Mutational analysis of a nanobody against an addiction module antidote protein

The surface covered by the nanobody (VHH) lay on an addiction module antidote protein from Enterobacterales. It comprised two helical stretches and neighbouring loops, with largely hydrophobic side chains bordered by charged ones. All structures and binding effects described here were computed rather than measured, and may be mistaken.

Target sequence: MKMFNPPHAGEVIAGIMEDLNIGIRELARALAIAPSTASRMVSGTTTITPEMAIKLAAVLGSTPEMWLRIQATYSLEKAQKNVDLSKLNTSYKPQPLNS

Starting nanobody sequence: DVQLVESGGGLVQAGGSLRVSCAASGRSSSLLQYGWFRQAPGKEREFVAAINLIDDSTYYADSVKGRFTISRDSAKNTVYLQMNSLKPEDTAVYYCAAQRLPYDAGYFPAKIYAYWGQGTQVTVSS

The two are predicted to dock like this:
């Protein structure tokens, strides 16, 4: 079993804040959001929305698409630990040639 | 807080193979892009390879394509560079670098990387 533990987007944000030596209030001001919203985002208790991804890209860098991909990768990994595939009907799945 | 430690360098004959490793420690779980750079004596540091940990996309300098492979071990927070068909011109100090945010494909200048290891020497004898 291979362990993959992608960070939630808040963990990435927290690391950048450490690198820049800024706190929640500075982040909130930069993103034009409430400090409580910034705190929940950094702690990973909220999902990064497309609107927030646009803001994060403008303020912290990268692209909105990358921020959304970071969120999706975390969410998928977390969900896969709890989803039981053995009861699913997979007969509709396209078959690989001669596999 | 973040440390990158390379290992696995050494002396190898031309045509041989070597694998170097980059182990990340400290607050490293949010480092999402790793790169390998190299610097030969009297030359500027040059890009070798990069990996985006979000989608496992890999990128290579033209001089190493088909000979070098970058990979990762997510369980050990370690990135590898497998170097095959080594040539004397591959002789250099190899540096691991890391950044929290992945950048778009195909351009990975050294200046985007926030964290660097101390380097490991690779020497290829003829």
């Amino acid at each position: 079993m291979k362990m993959f533990n992608p960070p939630h987007a808040g963990e990435v944000i927290a690391g950048i804040m450490e690198d820049l030596n800024i706190g929640i209030r500075e982040l909130a001001r930069a993103l034009a959001i409430a400090p409580s919203t910034a705190s929940r985002m950094v702690s990973g208790t909220t999902t990064i929305t497309p609107e927030m991804a646009i803001k994060l890209a403008a303020v912290l860098g990268s692209t909105p698409e990358m921020w959304l991909r970071i969120q999706a990768t975390y969410s998928l990994e977390k969900a896969q630990k709890n989803v039981d595939l053995s009861k699913l009907n997979t007969s509709y799945k396209p078959q690989p040639l001669n596999s | 807080d973040v440390q990158l430690v390379e290992s696995g360098g050494g002396l190898v004959q031309a045509g041989g193979s070597l694998r170097v490793s980059c182990a990340a420690s400290g607050r490293s779980s949010s480092l999402l892009q790793y790169g390998w750079f190299r610097q030969a004596p009297g030359k500027e540091r040059e890009f070798v390879a990069a990996i985006n940990l979000i989608d496992d996309s890999t990128y290579y300098a033209d001089s190493v394509k088909g000979r070098f492979t970058i990979s990762r071990d997510s369980a050990k927070n370690t990135v590898y560079l497998q170097m095959n068909s080594l040539k004397p011109e591959d002789t250099a100090v190899y540096y691991c670098a890391a950044q929290r945010l992945p950048y778009d494909a195909g351009y990975f200048p050294a200046k985007i990387y926030a964290y660097w290891g101390q380097g490991t020497q690779v020497t290829v004898s003829s």

Residues were numbered sequentially along each chain, without an antibody numbering scheme. In the starting model, binder CDR1 lay against target P7, V12, E18 and I70, and CDR2 against target R69, I70 and T73. CDR3 extended from target G15, I16 and D19 to G61, S62, M66 and W67. All mutations were in the binder. Each mutant was made from, and compared with, the best design at that point, termed the template.

(1) S29->G/S30->H/L101->F/D104->S was expected to weaken the complex greatly. The mutant could not be placed reliably on the target, so its contacts were unknown. In the template, binder S30 in CDR1 rested against target P7 and V12, and L101 in CDR3 sat among target I16, G61, S62 and W67, whereas S29 and D104 were peripheral. Rings at 30 and 101 may have been too bulky, although no single mutation could be blamed. The starting design remained the template.

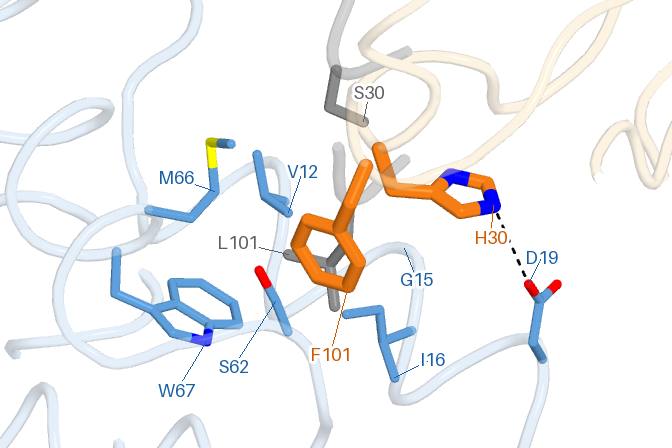
L101->F and S30->H near target V12, I16, S62 and W67, with old side chains in gray, new ones in orange and target residues in blue. Only one of the repeated predictions is pictured each time, with dashes for its possible hydrogen bonds; the discussion ignores those that don't recur across predictions.

(2) R100->H placed the mutant above the template in predicted binding. In CDR3, the arginine had lain against target G15 and I16, hydrogen-bonded to the G15 backbone and formed a salt bridge with D19. Histidine kept the packing and the backbone bond and met D19 through a hydrogen bond, while binder S30 lost contact with target P7. A compact, less flexible polar side chain may have suited this helix face, and a salt bridge appeared dispensable. This mutant became the template.

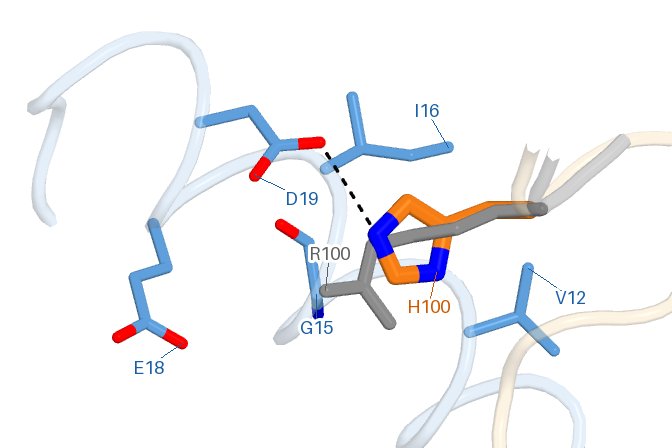
R100->H beside target G15, I16 and D19.

(3) With S30->T/D55->L/P109->R/A110->E in place, modelled binding was stronger than for the template. Binder S30 had contacted target E11 and V12, whereas T30 contacted P7 and E11. In CDR2, L55 gave up the aspartate's salt bridge with target R69 and lay against both R69 and M66. Binder I54 gained contact with M66 and P102 with I70, although H100 lost its bond to D19. Positions 109 and 110 in CDR3 made no lasting contact before or after. Broader nonpolar coverage of the M66–I70 helix was a plausible explanation, but no mutation was isolated. All four were carried forward.

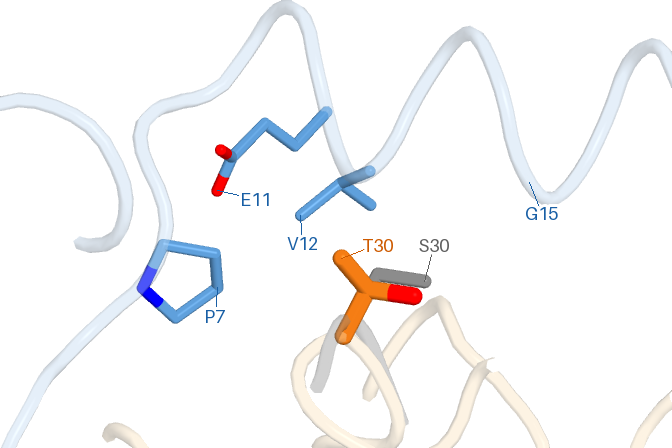
S30->T beside target P7, E11 and V12.

(4) The I54->W mutant was set against the template, and its predicted binding was far inferior. Binder I54 in CDR2 had fitted against target M66, R69, I70 and T73, along one face of a helix. With tryptophan, no dependable binding arrangement emerged. The rigid indole was probably too large or wrongly shaped for a site that accommodated a branched aliphatic side chain. Isoleucine was retained.

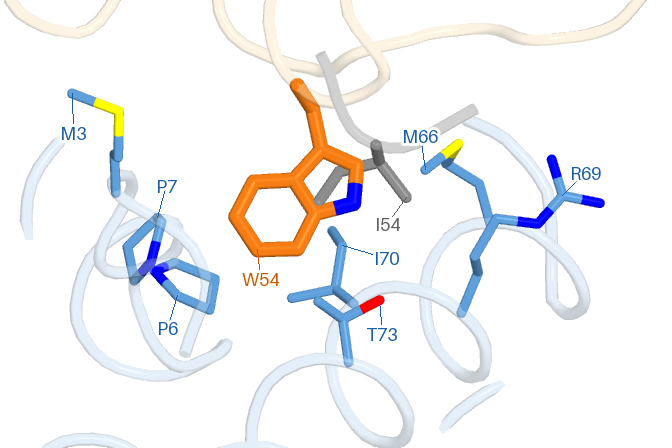
I54->W near target M66, R69, I70 and T73.

(5) L32->P sharply weakened computed binding and was rejected. In CDR1, the leucine had bridged target M3, P7 and I70, whereas proline reached only M3. Binder T30 also lost P7 and E11, and H100 lost I16, with new contact appearing between binder D104 and target M66. Proline has a short reach and constrains the backbone, so it may have both vacated a hydrophobic site and distorted the loop.

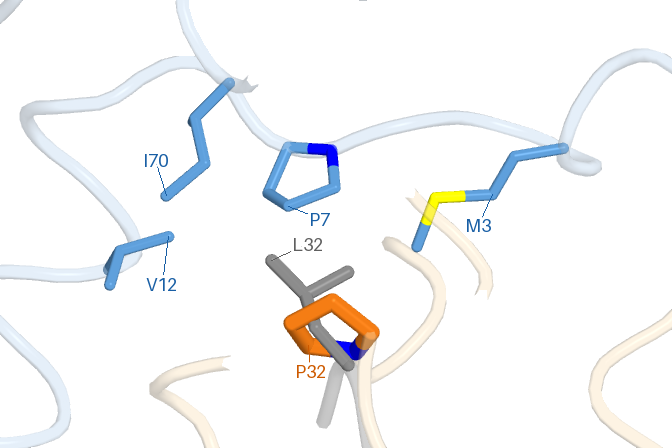
L32->P near target M3, P7 and I70.

(6) S28->T/Q99->L/A105->D/F108->Y was expected to strengthen the complex. Neither position 28 in CDR1 nor the three CDR3 positions held a persistent contact with the target, before or after mutation. Elsewhere, binder H100 recovered its hydrogen bond to target D19, and P102 lost contact with I70. An indirect effect on loop conformation was possible, but the contacts did not establish a cause. The mutant became the template, with all four mutations.

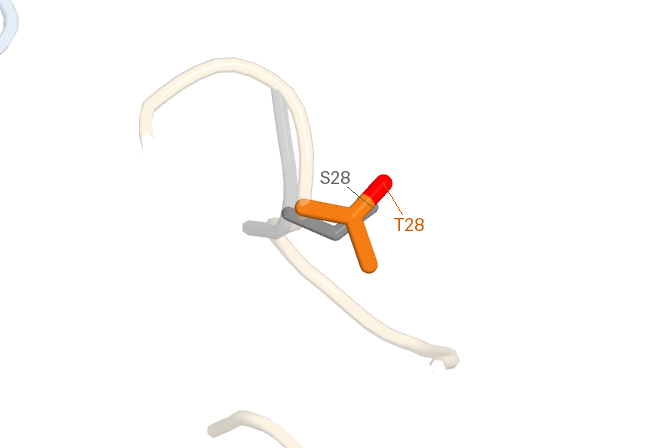
S28->T, with no target residue close enough to be drawn.

(7) D56->F/L101->I/P102->Y/Y103->N fell far below the template in predicted binding and was discarded. Binder Y103 in CDR3 had lain against target G61 and S62 and hydrogen-bonded to the S62 backbone, whereas asparagine only grazed S62. Relative to leucine, I101 lost target I16 and G61 and gained V12, M66 and I70. Y102 preserved the proline's backbone bond to S62 and its contact with M66, and F56 lost a marginal contact with K2. The new contacts at 101 apparently did not offset the looser hold on the G61–S62 loop, although individual effects were unresolved.

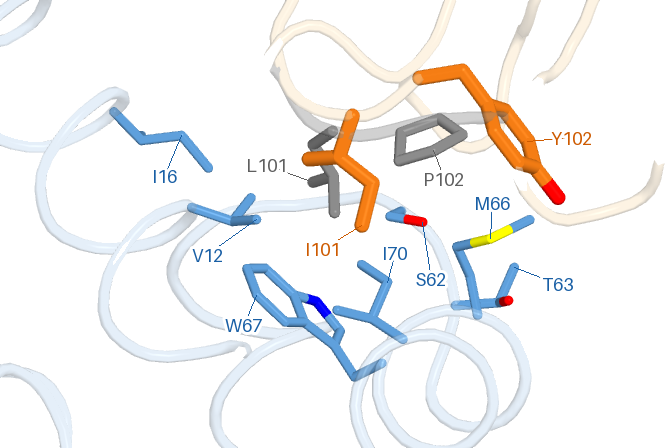
L101->I and P102->Y near target V12, I16, S62, M66, W67 and I70.

(8) With I54->V/L55->T/L101->I/Y103->F in place, modelled binding was weaker than for the template. The shorter CDR2 side chains covered less of the target helix, with V54 losing T73 and T55 losing M66. Binder I101 exchanged target G61 for M66. F103 stayed against G61 and S62 but, lacking a hydroxyl, made no bond to the S62 backbone. Binder H100 gained a bond to the backbone of target G15. Several modest losses may have accumulated despite the conservative substitutions, and the template was kept.

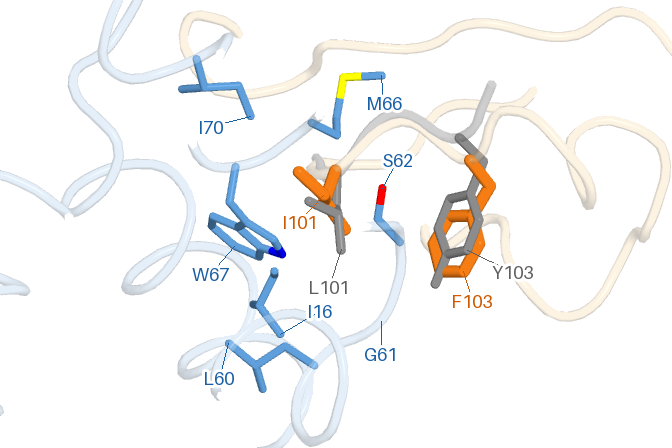
L101->I and Y103->F near target I16, G61, S62, M66 and W67.

(9) The L32->F mutant was inferior to the template in predicted binding. Phenylalanine kept target P7 but contacted V12 in place of I70, and binder T30 lost P7, E11 and V12. New contacts, including binder R27 with target E18, a salt bridge from R27 to D19, and I54 with P7, apparently did not compensate. The ring seemed to shift CDR1, suggesting that shape mattered here as well as hydrophobicity. Leucine was retained.

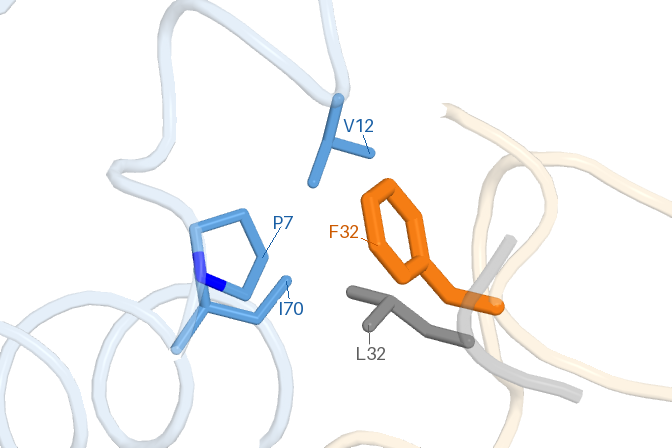
L32->F near target P7, V12 and I70.

(10) L32->W/L55->Y/D56->G/Y103->L greatly weakened computed binding and was not adopted. Like phenylalanine, W32 exchanged target I70 for V12. Binder T30 again lost P7, E11 and V12, this time meeting G15, and R27 again engaged target E18 and D19. Y55 added contact with T73 and a bond to the R69 backbone, while G56 lost the faint contact with K2. L103 only brushed S62 and M66 and made no hydrogen bond. Displacement of CDR1 and a poorer CDR3 fit probably outweighed any gain in CDR2.

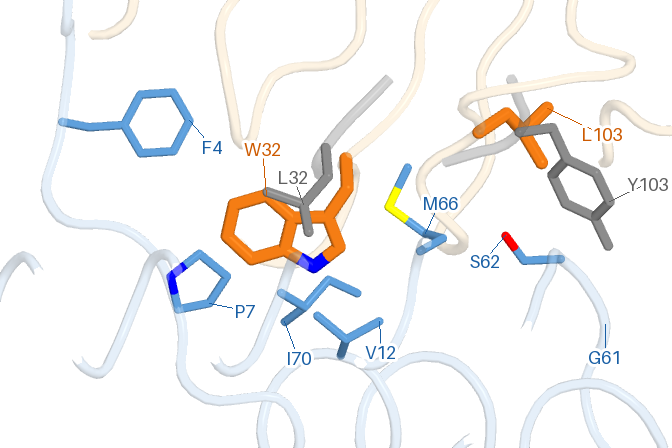
L32->W and Y103->L near target P7, V12, G61, S62 and I70.

(11) Y103->L alone was expected to weaken the complex. Leucine still touched target S62 but lost G61 and the hydrogen bond to the S62 backbone, and binder H100 lost its bond to D19. Glycine leaves the target backbone exposed, and tyrosine probably suited this loop by laying a flat ring against it while presenting a hydroxyl. Leucine could supply neither feature. The template was unchanged.

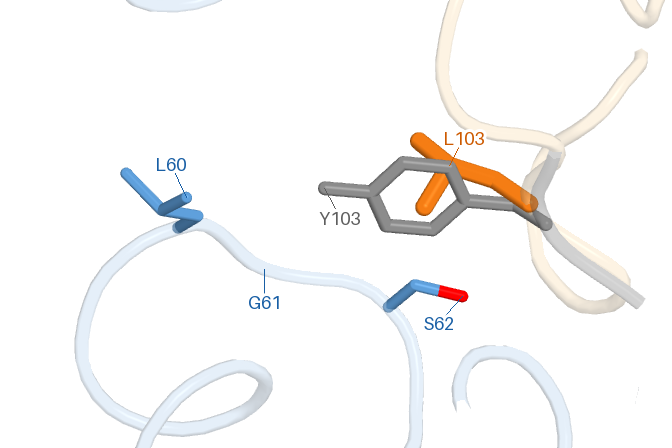
Y103->L beside target L60, G61 and S62.

(12) T30->R/L32->I/I54->T/L101->V ranked far below the template in predicted binding and was dropped. The model gave no trustworthy placement of this mutant. In the template, binder T30 covered target P7, E11 and V12, while L32, I54 and L101 supplied nonpolar contacts from all three CDRs. A long charged residue at 30, altered branching at 32 and smaller side chains at 54 and 101 could each have disturbed the fit.

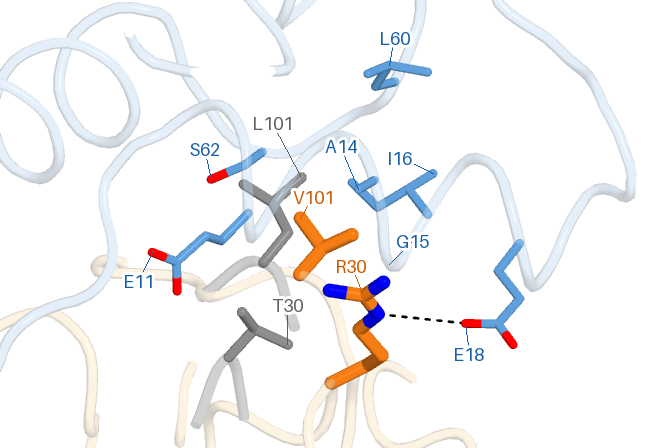
L101->V and T30->R near target E11, G15, I16 and S62.

(13) With L32->P/I54->Q/P102->V/Y103->L in place, modelled binding was much weaker than for the template, which was retained. The position of the nanobody on the target was uncertain. L32->P and Y103->L had each been unfavourable alone, and the former might have sufficed to explain the result. The effects of a polar amide at 54, facing target M66 and I70, and of removing the proline constraint at 102 could not be separated.

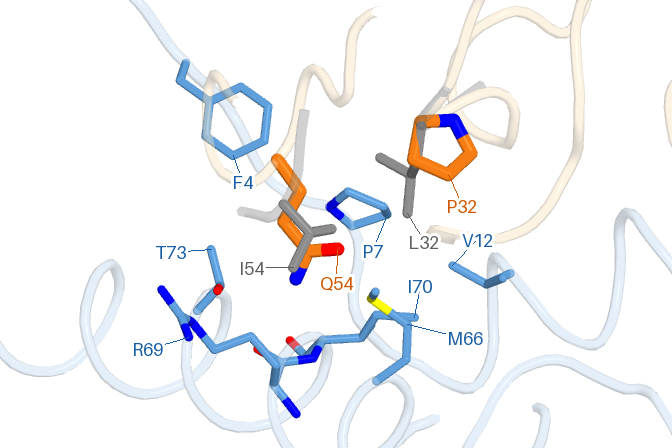
I54->Q and L32->P, with the mutant laid onto the template's pose, near target P7, M66, R69, I70 and T73.

(14) The R27->K/T30->Y/L53->Y/Y103->D mutant proved far inferior to the template in predicted binding and was set aside. Binder K27 formed a salt bridge with target E18, and Y53 in CDR2 settled against target F4, where the previous residues had made only glancing contact. However, Y30 kept only E11, losing P7 and V12, and D103 had no lasting contact with the target. Gains at the rim apparently could not replace the close fit at 30 and 103.

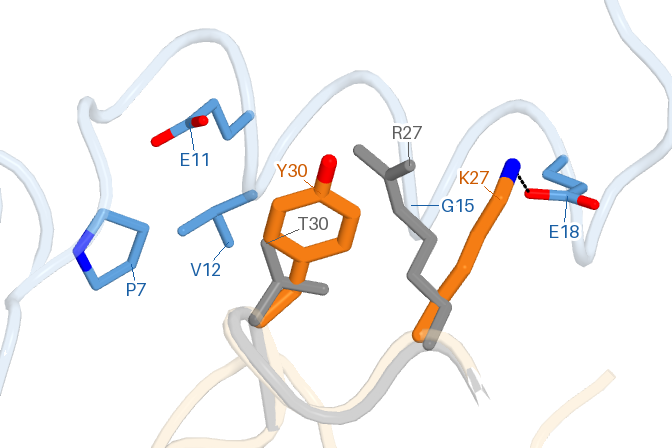
T30->Y and R27->K near target P7, E11, V12 and E18.

(15) L32->I/N52->R/L101->Q/Y115->K severely weakened computed binding, and the template stood. No credible complex was obtained. Binder N52 in CDR2 had been at the edge of contact with target M66, and Y115 in CDR3 had hydrogen-bonded to D19. Glutamine at 101 would have put a polar group beside target I16 and W67, a likely penalty, but the other three mutations may also have contributed.

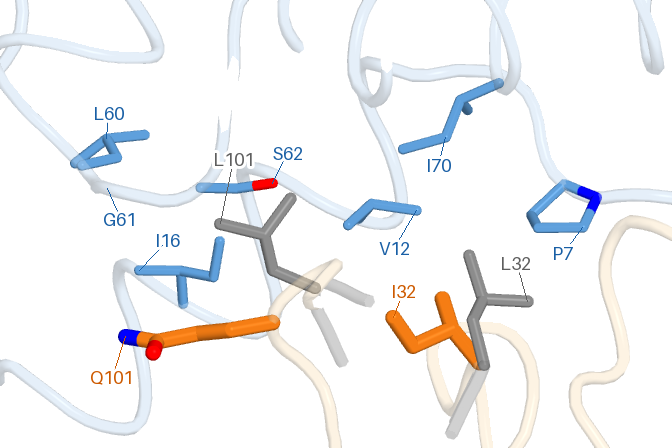
L101->Q and L32->I near target P7, I16, G61, S62 and I70.

(16) L53->E/H100->F/P102->H/D104->W was expected to weaken the complex greatly and was rejected. Its binding mode could not be determined with confidence. Phenylalanine at 100 could not have reproduced the histidine's hydrogen bond to target D19, and histidine at 102 removed a loop constraint beside S62 and M66. Binder L53 and D104 had only skimmed target F4 and M66, respectively. The added CDR3 bulk may have been disruptive, although the cause remained unresolved.

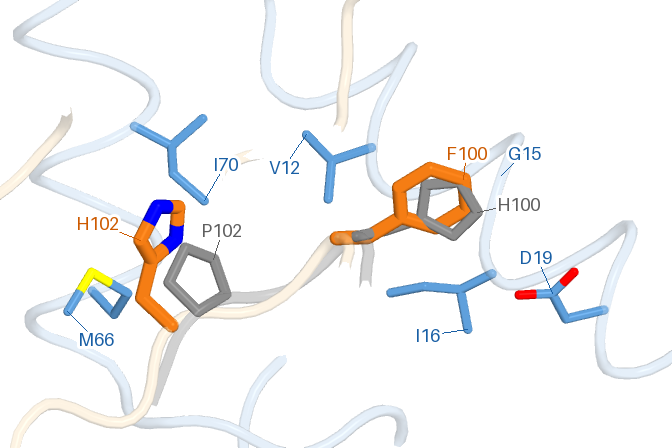
H100->F and P102->H near target G15, I16, D19, M66 and I70.

(17) H100->V placed the mutant below the template in predicted binding. Valine kept target G15 and I16 and added V12, but could not hydrogen-bond to D19. Binder T30 lost V12, and framework R72 gained contact with target M1. Together with the earlier arginine comparison, this suggested that the site favoured a compact side chain able both to pack and to donate a hydrogen bond. Histidine was retained.

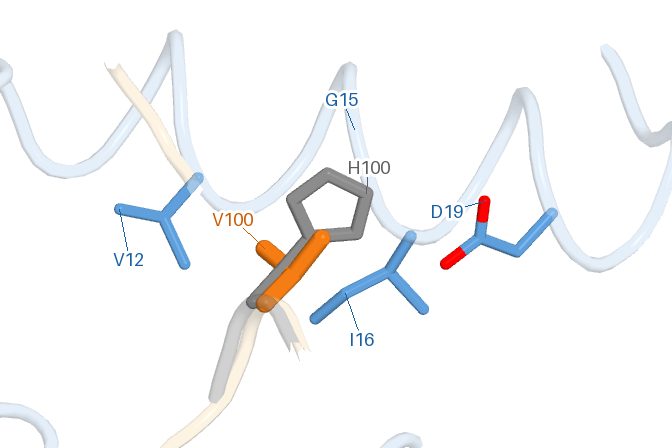
H100->V beside target V12, G15, I16 and D19.

(18) With T30->N/L32->M/I54->Y/L101->M in place, modelled binding was far weaker than for the template. Binder N30 kept only a faint contact with target E11, M32 lost I70, and M101 lost G61. Y54 exchanged R69 for P7 and hydrogen-bonded to T73 and the I70 backbone, while binder R27 gained contact with target E18. The added hydrogen bonds apparently did not make up for poorer packing in CDR1 and CDR3. The mutant was not carried forward.

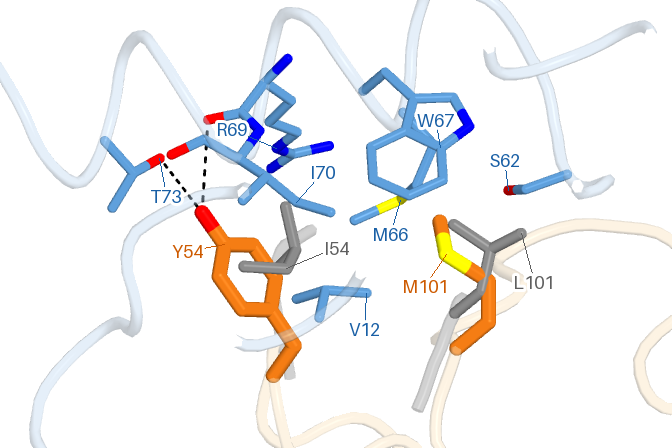
I54->Y and L101->M near target S62, M66, W67, R69, I70 and T73.

The best design overall was mutant 6, which carried S28->T/S30->T/D55->L/Q99->L/R100->H/A105->D/F108->Y/P109->R/A110->E. Its predicted binding was far better than that of the starting nanobody, and its interface was modelled with confidence.

Final nanobody sequence: DVQLVESGGGLVQAGGSLRVSCAASGRTSTLLQYGWFRQAPGKEREFVAAINLILDSTYYADSVKGRFTISRDSAKNTVYLQMNSLKPEDTAVYYCAALHLPYDDGYYREKIYAYWGQGTQVTVSS

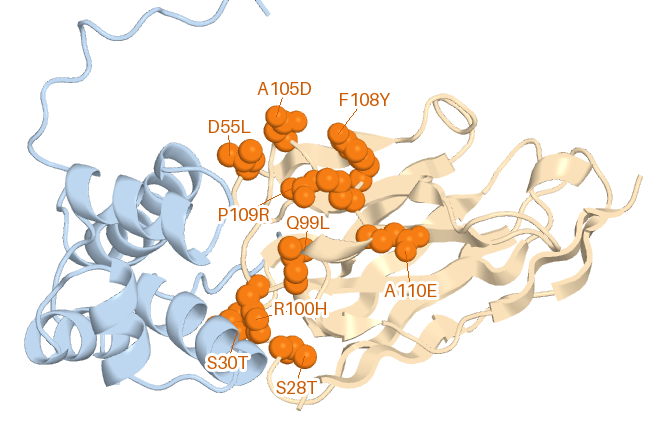
The final complex, with the target in pale blue, the binder in pale orange and side chains differing from the start as orange spheres.

Overall, the predictions favoured medium-sized aliphatic side chains on the hydrophobic surface of this target. Binder L32 bridged target P7 and I70, I54 and L55 covered the helix around M66 and R69, and L101 sat between I16 and W67, with a small T30 against P7, E11 and V12. Polar contacts were favoured alongside this packing, with binder H100 and Y115 bonding to target D19, the P102 backbone to S62, and Y103 to the S62 backbone. Single mutations supported leucine at 32, isoleucine at 54, histidine at 100 and tyrosine at 103, whereas the other preferences rested on combined mutants or contacts alone. The predictions argued against proline or aromatic rings at 32, tryptophan at 54, and the purely aliphatic replacements tried at 100 and 103. They also discouraged trading central packing for salt bridges or hydrogen bonds at the rim.